Editing a minibinder against MTH_236

The target is the uncharacterized protein MTH_236 from Methanothermobacter thermautotrophicus.

Target sequence: MVFMLEDIYERIVRIREEGCRECLKVVCRMDDFQFNQLMSRLDLQIEITSRYSPPVRPALDPMISTELGVYRGDDENIGRLLGYPECCIRSFSENTRYAIDGEHLAEVSELDIPEGKCAIIMPSGFIPCSLRCQEAWERKLIGFADRDEFRRILELEDELMMRLPHFHLAYDEYFEKIVLE

Starting binder sequence: GYLEEVEALAEEADALYEEAMETIEDEKAVKSFKILYGAALDLLSKAEKLAEEEAESDEDAEELEEEKYDKILRVKHMIRQIAGNFGRYLYYNR

The predicted pose of the binder on its target:
């Protein structure tokens, strides 16, 4: 089942409506003004993204991700909020894999890469247990990009950076990209 | 020109690699980072080779210009990914 930014939006709303019993208590501590600002920012990210048709969804906005604690990497419920498979959540938390690494690059030679693809694309901050993780591919958290798709992804990132300004020392992009060749 | 831009990107990658190798202490992280840098060097080498190609027609010349633009874009992105990987290492090991 493909996982979209809209699904994240709905889950955040539901979590707040249910009183943040198990996770994301920060969302319930926001007053209505703060929450509406957060969700309006996410709405804008969704609107912008819809115009580029990326092969996978972009990362949740870095400013929102920072506020929700996404980058701490120690809350498995946040991985579930983002639609990550359980094996990938465990790999991230147990093996401290914070970025696409040399083991992932070594796996590229094992993939059946379709003709014309120039990159493997994932939401930024999603670090799969393996590039062969079938569930990550089925959820479209990993995808191939051809030359035109790769250009659109970079244009999408440029527009998101311009219209949704943010700053983060480690997470200032929306996609993980493995360049093929 | 194109070759000058490729060479500037190569210098940027080298500087990043040198800083990362001076900073990263974890052996697994060092090994992984060397693989990333090697991939960037491979892409840079292909970009340099592309500078040696010549077009035989006006249509081939436009296609070659597009290929050069794409190569620069991809090299720039690879370098950003390496820098991002290093930044995440610093973030999680502070």
């Amino acid at each position: 089942m493909v996982f979209m930014l809209e699904d994240i939006y709905e889950r955040i709303v539901r979590i707040r409506e249910e009183g943040c019993r198990e996770c994301l208590k920060v969302v319930c501590r926001m007053d209505d003004f703060q929450f509406n600002q957060l969700m309006s920012r996410l709405d804008l990210q969704i609107e912008i993204t819809s115009r580029y048709s990326p092969p996978v969804r972009p990362a949740l906005d870095p400013m929102i991700s920072t506020e929700l604690g996404v980058y701490r990497g120690d809350d498995e419920n946040i991985g579930r909020l983002l639609g990550y498979p359980e094996c990938c959540i465990r790999s991230f938390s147990e093996n401290t894999r914070y970025a696409i690494d040399g083991e992932h690059l070594a796996e590229v030679s094992e993939l059946d890469i379709p003709e014309g693809k120039c990159a493997i694309i994932m939401p930024s901050g999603f670090i799969p247990c393996s590039l062969r993780c079938q569930e990550a591919w089925e959820r479209k958290l990993i995808g191939f990009a051809d030359r035109d798709e790769f250009r659109r992804i970079l244009e999408l990132e440029d527009e998101l950076m311009m219209r949704l300004p943010h700053f983060h020392l480690a997470y200032d992009e929306y996609f993980e990209k493995i360049v093929l060749e | 020109g194109y070759l000058e831009e490729v060479e500037a990107l190569a210098e940027e990658a080298d500087a990043l690699y040198e800083e990362a190798m001076e900073t990263i202490e974890d052996e697994k992280a060092v090994k992984s980072f060397k693989i990333l840098y090697g991939a960037a060097l491979d892409l840079l080498s292909k970009a340099e080779k592309l500078a040696e190609e010549e077009a035989e027609s006006d249509e081939d010349a436009e296609e070659l210009e597009e290929e050069k633009y794409d190569k620069i874009l991809r090299v720039k992105h690879m370098i950003r990914q390496i820098a991002g990987n290093f930044g995440r290492y610093l973030y999680y090991n502070r």

Each effect comes from comparing modelled interfaces, so structures and outcomes alike are computed rather than measured.

What happens if the first step changes Phe86 to Leu, in the binder's third helix? The edit is predicted to weaken binding. Neither side chain keeps a steady contact with the target, but elsewhere binder Leu36 leaves target Leu105 and binder His77 leaves target Lys177. The aromatic ring may support the binder's own fold, although the contacts cannot establish this. Phe86 stays.

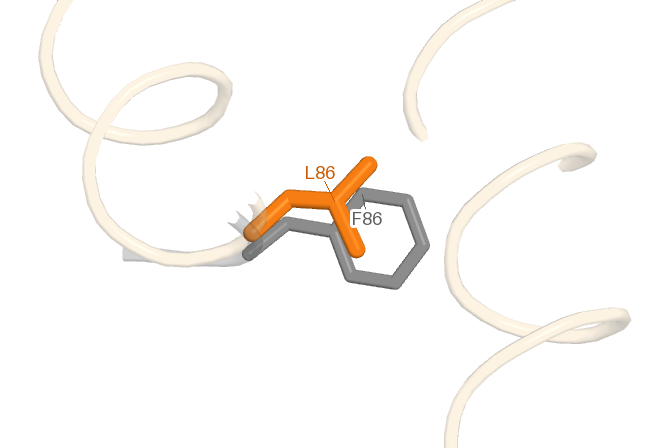
Phe86 to Leu, with the old side chain gray and the new one orange; target residues, blue in close-ups, are too distant to appear here. Here and below, any dashes link polar atoms that lie close in one sampled model; the discussion ignores those that don't recur across predictions.

Does it matter if Arg74, also in the third helix, goes to Lys? The new design is predicted to bind more tightly. Arginine lies against target Phe150 and Val179 and hydrogen bonds to the backbone of target Leu180. Lysine keeps that bond and the Val179 contact, trades Phe150 for target Cys118, and adds a salt bridge to target Glu181. The new charge pair may contribute to the gain. This design becomes the running best.

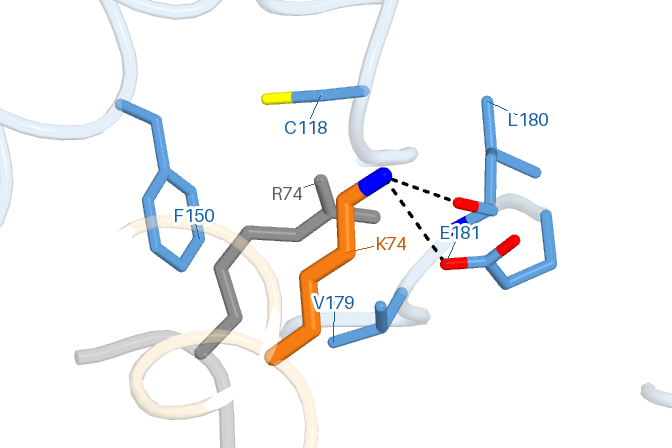
Arg74 to Lys, with target Cys118, Phe150, Val179, Leu180 and Glu181.

What about Ser32 to Ala, in the binder's second helix? This is predicted to impair binding severely. Serine hydrogen bonds to the backbone of target Gly102, whereas alanine has no hydroxyl and only grazes target Asp101. Nearby, binder Leu36 comes away from target Asp101 and Leu105, which suggests that the small polar contact helps seat this part of the helix. The edit is dropped.

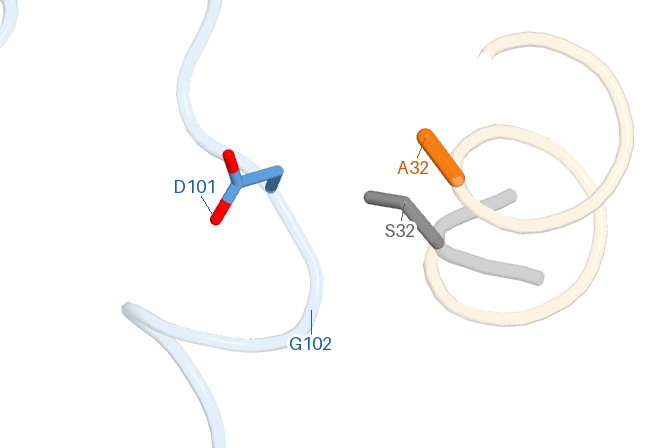
Ser32 to Ala, with target Asp101 and Gly102.

How does the binder respond to Asn85 to Ile, in its third helix? It is predicted to bind far more weakly. Asparagine rests on target Ala99 and hydrogen bonds to the backbone of target Ile100. An isoleucine side chain cannot make such a bond, but the variant has no reliable placement on the target, so that explanation is only an inference. Asn85 is kept.

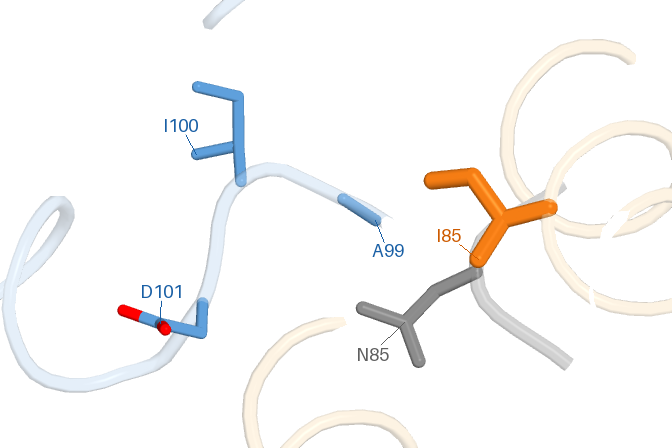
Asn85 to Ile, with target Ala99, Ile100 and Asp101.

Suppose the next step takes binder Lys74 to Asn: what follows? Predicted binding is about the same. Asparagine still touches target Val179, gives up the contacts with target Cys118 and Leu180, and replaces the salt bridge to target Glu181 with a hydrogen bond to its backbone. A positive charge therefore seems dispensable here. With nothing gained, the running best keeps lysine.

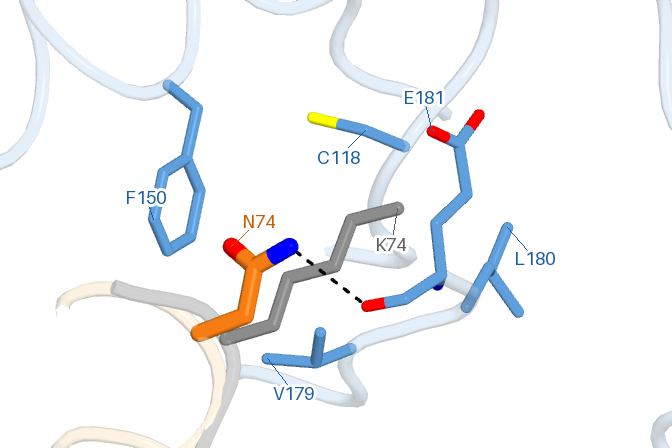
Lys74 to Asn, with target Cys118, Phe150, Val179, Leu180 and Glu181.

And Met78 to Gln, one turn along the binder's third helix? The edit is predicted to weaken binding greatly. Methionine only brushes target Val179, yet with glutamine the complex cannot be modelled with confidence. So light a contact hardly explains the loss. Perhaps a polar amide is poorly tolerated where a flexible, nonpolar chain fills space. Met78 remains.

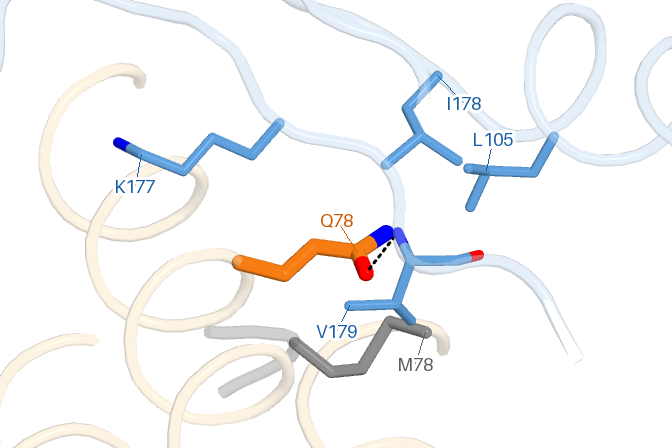
Met78 to Gln, with target Leu105, Lys177, Ile178 and Val179.

What should we expect from Glu48 to Phe, in the binder's second helix? It probably impairs predicted binding, though the result is uncertain. Neither residue has a lasting contact with the target. Elsewhere, salt bridges from binder Glu66 to target Arg151 and from binder Lys71 to target Glu181 disappear, while binder His77 gains contacts. Nothing ties these shifts directly to the new ring, and the running best is unchanged.

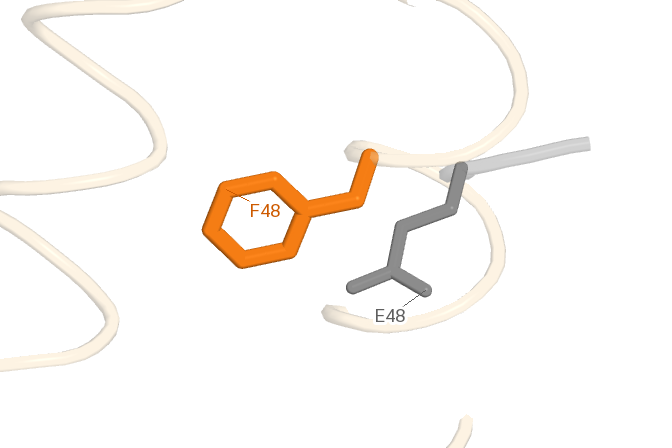
Glu48 to Phe, with no target residue near enough to draw.

How does Leu43 to Arg fare in the same helix? The variant is predicted to bind more weakly. Leucine sits against target Glu181, and arginine hydrogen bonds to that residue's backbone without forming a salt bridge. Meanwhile binder Lys71 loses its bridge to Glu181, and binder Glu66 and Tyr69 part from target Arg151. The long, charged side chain may disturb more than its hydrogen bond repays, so leucine stays.

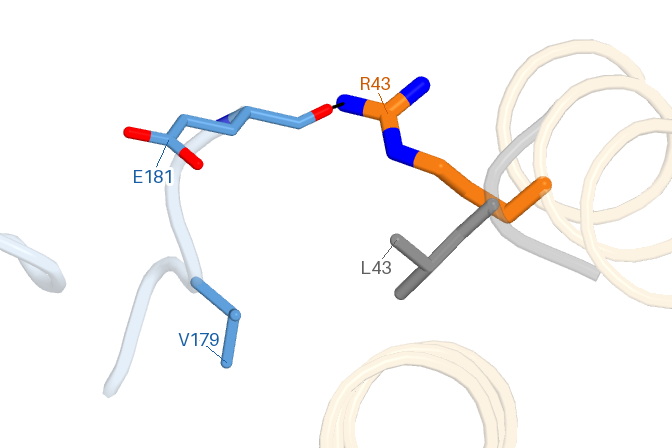
Leu43 to Arg, with target Val179 and Glu181.

What comes of His77 to Tyr, in the middle of the binder's third helix? Binding is predicted to weaken sharply. Histidine fits against target Phe150, Leu154 and Lys177. Tyrosine loses Leu154, keeps the others, and hydrogen bonds to the backbones of target Phe175 and Lys177. However, binder Ser32 loses its bond to target Gly102, and binder Leu36 leaves target Asp101 and Leu105. The larger ring plausibly makes its local bonds at the cost of displacing the second helix. His77 is retained.

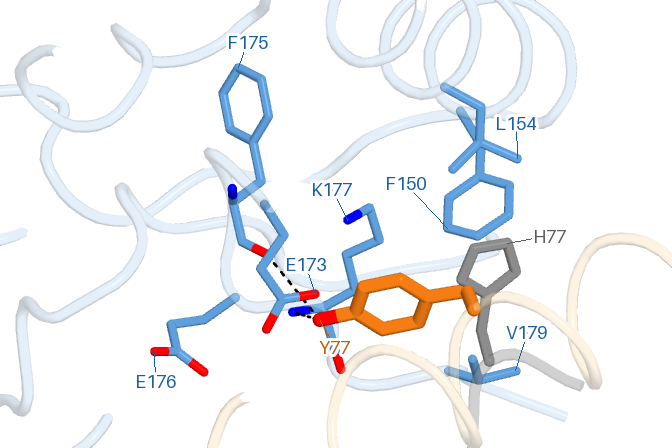
His77 to Tyr, with target residues including Phe150, Leu154, Phe175 and Lys177.

Where does Lys71 to His, earlier in that helix, leave the design? Predicted binding is essentially unchanged. Lysine forms a salt bridge with target Glu181, while histidine finds no steady partner. Either that bridge is worth little, as is common for exposed charge pairs, or new packing of binder Met78 against target Leu105 and Val179 compensates. The edit is not carried forward.

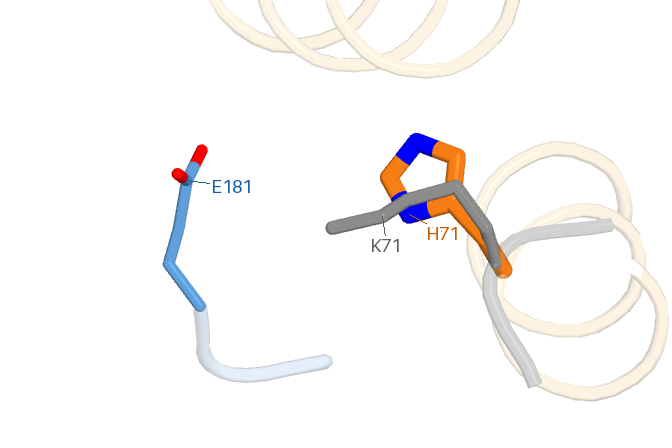
Lys71 to His, with target Glu181.

What does Leu36 to His do in the binder's second helix? It is predicted to impair binding. Leucine contacts target Asp101 and Leu105, and histidine keeps only Leu105. Binder Lys28 also ends up near target Arg97, bringing like charges together, and binder Lys74 loses its bond to the backbone of target Leu180. A polar ring may suit the nonpolar Leu105 less well than leucine does. The running best keeps Leu36.

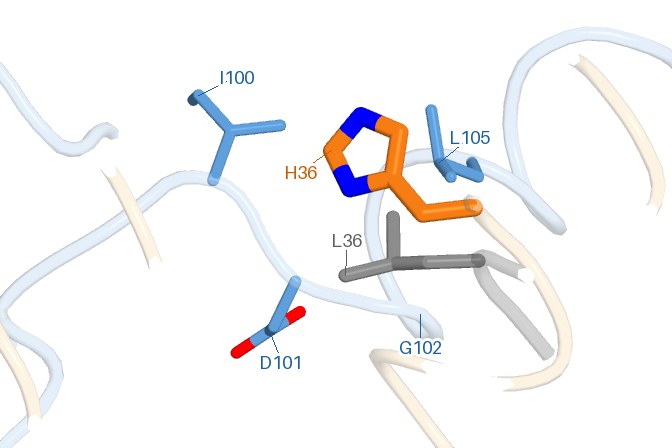
Leu36 to His, with target Ile100, Asp101, Gly102 and Leu105.

One turn farther on, what is the effect of Ala39 to Met? Predicted binding stays about level. Alanine scarcely reaches target Leu105, whereas the longer methionine settles against it. That added packing may be offset elsewhere, since binder Leu36 leaves target Asp101 and binder Arg80 loses its salt bridge to target Glu173. Alanine remains in place.

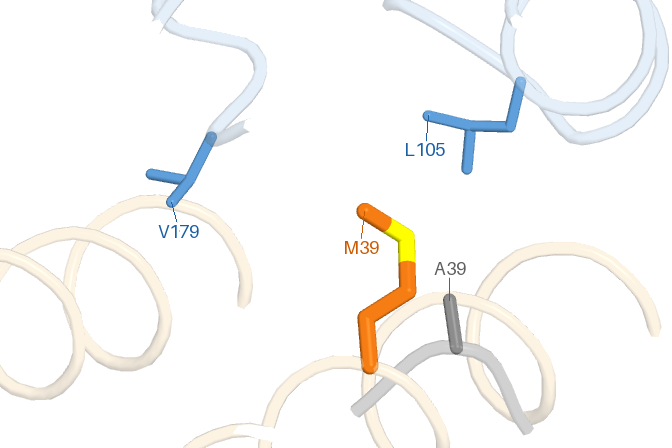
Ala39 to Met, with target Leu105 and Val179.

What if a step changes Arg88 to Leu, toward the end of the binder's third helix? The result is predicted to bind much more weakly. Arginine lies among target Tyr98, Ala99, Ala170 and Tyr171, hydrogen bonds to target Ser124 and the Tyr98 backbone, and pairs with target Glu176. Leucine lacks the reach, charge and donors for this network, which is a likely reason why the variant cannot be placed reliably. Arg88 stays.

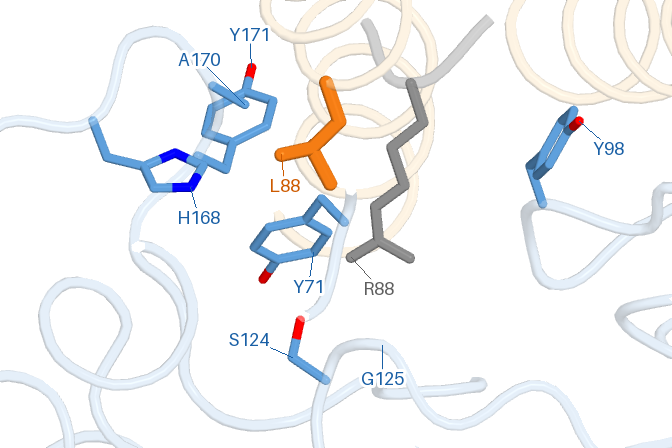
Arg88 to Leu, with target residues including Tyr71, Tyr98, Ser124, Ala170 and Tyr171.

Back in the binder's second helix, how does Ser32 to Asn turn out? It is predicted to strengthen binding. Asparagine preserves the hydrogen bond to the backbone of target Gly102 and also leans on target Asp101, a contact that binder Leu36 gives up. Read alongside the alanine result, this suggests that the site rewards a hydrogen-bonding side chain and has room for a slightly longer one. Asn32 joins Lys74 in the running best.

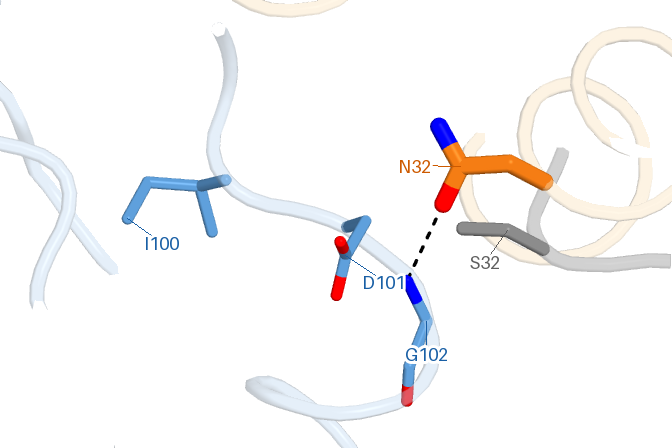
Ser32 to Asn, with target Ile100, Asp101 and Gly102.

What happens with Asp14 to Glu, in the binder's first helix? The edit is predicted to impair binding heavily. Both residues are acidic, and neither steadily touches the target. Elsewhere binder Leu36 leaves target Leu105, and binder Lys74 and Asn85 lose their bonds to the backbones of target Leu180 and Ile100. The contacts do not explain how an extra methylene has such an effect. Asp14 is kept.

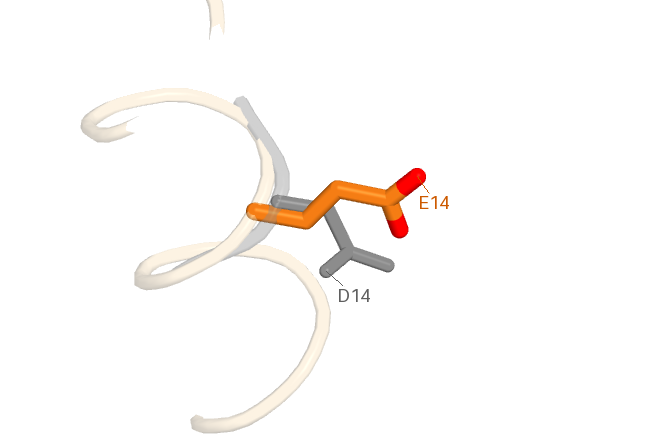
Asp14 to Glu, with no target residue close enough to show.

How does binder Asn85 to Ile play out on the present running best? This time predicted binding hardly moves. Isoleucine keeps the contact with target Ala99 and loses the backbone bond to target Ile100. Binder Lys46 gains a salt bridge to target Glu181, and binder Gln81 a hydrogen bond to target Glu176. Only Asn32 distinguishes this design from the earlier isoleucine variant, so it may steady the same target loop enough to make the Ile100 bond expendable. The running best retains Asn85.

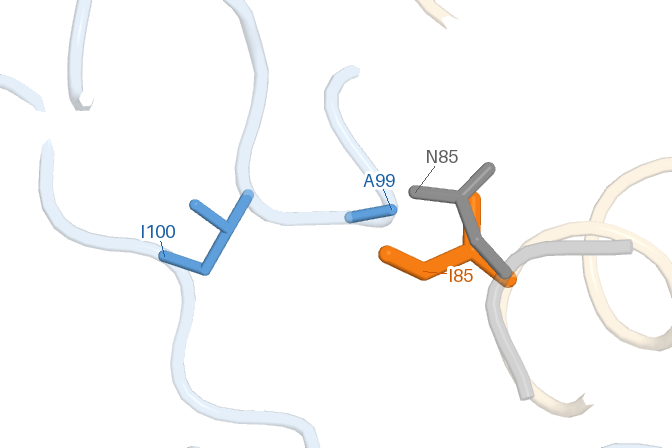
Asn85 to Ile, with target Ala99 and Ile100.

What follows from Lys74 to Glu, which reverses a charge in the binder's third helix? This is predicted to improve binding. Glutamate keeps target Val179, exchanges target Cys118 for Phe150, and loses the backbone bond to target Leu180. Along the helix, binder Tyr69 now hydrogen bonds to target Glu155, binder Lys76 pairs with target Asp158, and binder His77 bonds to the backbone of target Leu154, while binder Ile35 and Leu36 lose some packing. Glutamate makes no salt bridge to the target, and the original arginine also touched Phe150, so the gain seems to come from the helix settling differently. This becomes the running best.

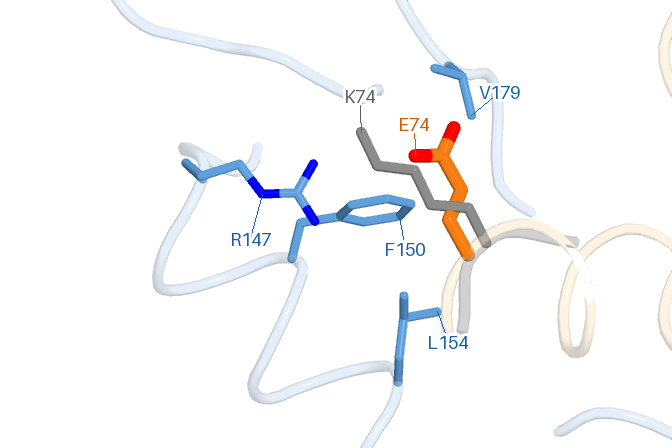
Lys74 to Glu, with the old binder laid onto the new pose beside target Arg147, Phe150, Leu154 and Val179.

What about Arg80 to Tyr, farther along that helix? Binding is predicted to be far weaker. Arginine forms salt bridges with target Asp158 and Glu173 and lies against target Met161. With tyrosine, no dependable arrangement of the complex emerges. A neutral ring presumably cannot replace a positive charge between acidic side chains, and the edit is set aside.

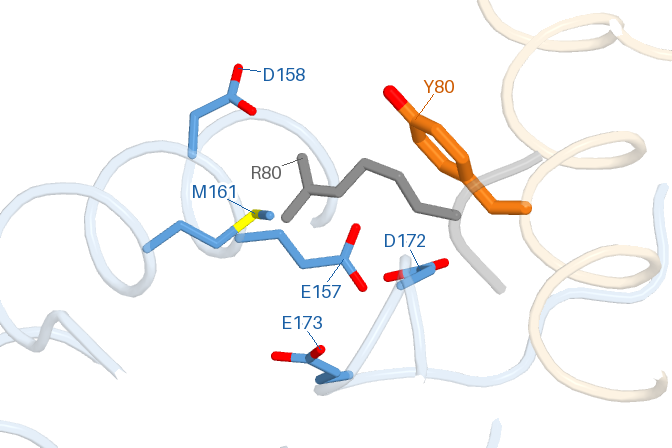
Arg80 to Tyr, with target Glu157, Asp158, Met161, Asp172 and Glu173.

And how does the binder take Asp70 to Glu, earlier in the third helix? It is predicted to bind far more weakly. Glutamate keeps aspartate's salt bridge to target Arg151 and adds packing against it, so the local contacts do not explain the loss. Binder Ala8 and Leu9, in the first helix, now reach target Tyr171, hinting that the whole binder sits differently. Asp70 stays.

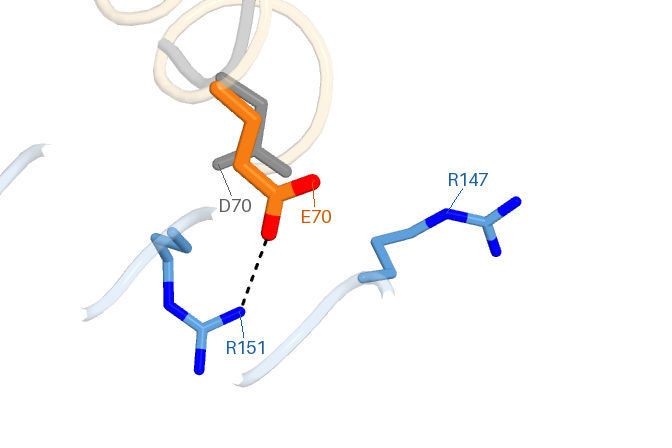
Asp70 to Glu, with target Arg147 and Arg151.

The best design overall carries Ser32 to Asn and Arg74 to Glu, the latter by way of lysine. It is predicted to bind far more tightly than the starting design, and its interface is modelled with confidence.

Final binder sequence: GYLEEVEALAEEADALYEEAMETIEDEKAVKNFKILYGAALDLLSKAEKLAEEEAESDEDAEELEEEKYDKILEVKHMIRQIAGNFGRYLYYNR

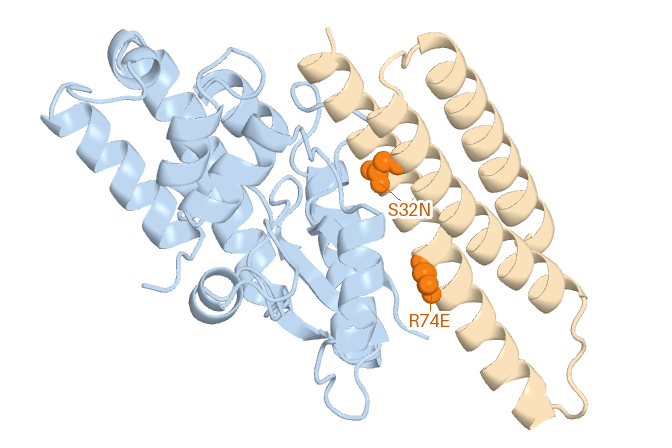
The whole final complex, with the target pale blue, the binder pale orange and the side chains that differ from the start as orange spheres.

What, then, does this target want from a binder? The predictions favor an interface carried mainly by the third helix, with charges matched to their partners: binder Asp70 to target Arg151, binder Lys76 to target Asp158, binder Arg80 to target Asp158 and Glu173, and binder Arg88 to target Glu176. Between them, they prefer histidine to tyrosine at binder position 77 and methionine to glutamine at 78. At 74, glutamate does best of the residues tried, lying against target Phe150 and Val179. Binder Tyr89, Tyr91 and Tyr92 add aromatic packing around target Tyr71 and Tyr98, though no edit tests them.

On the binder's second helix, the predictions favor a small polar side chain at 32, best of all asparagine beside target Asp101, and leucine over the alternatives tried at 36 and 43. Asparagine is the safer choice at binder position 85, since isoleucine is tolerated only alongside Asn32. The predictions argue against replacing binder Arg80 or Arg88 with uncharged residues, lengthening binder Asp70, and assuming that binder residues without target contacts, such as Asp14 and Phe86, are free to change.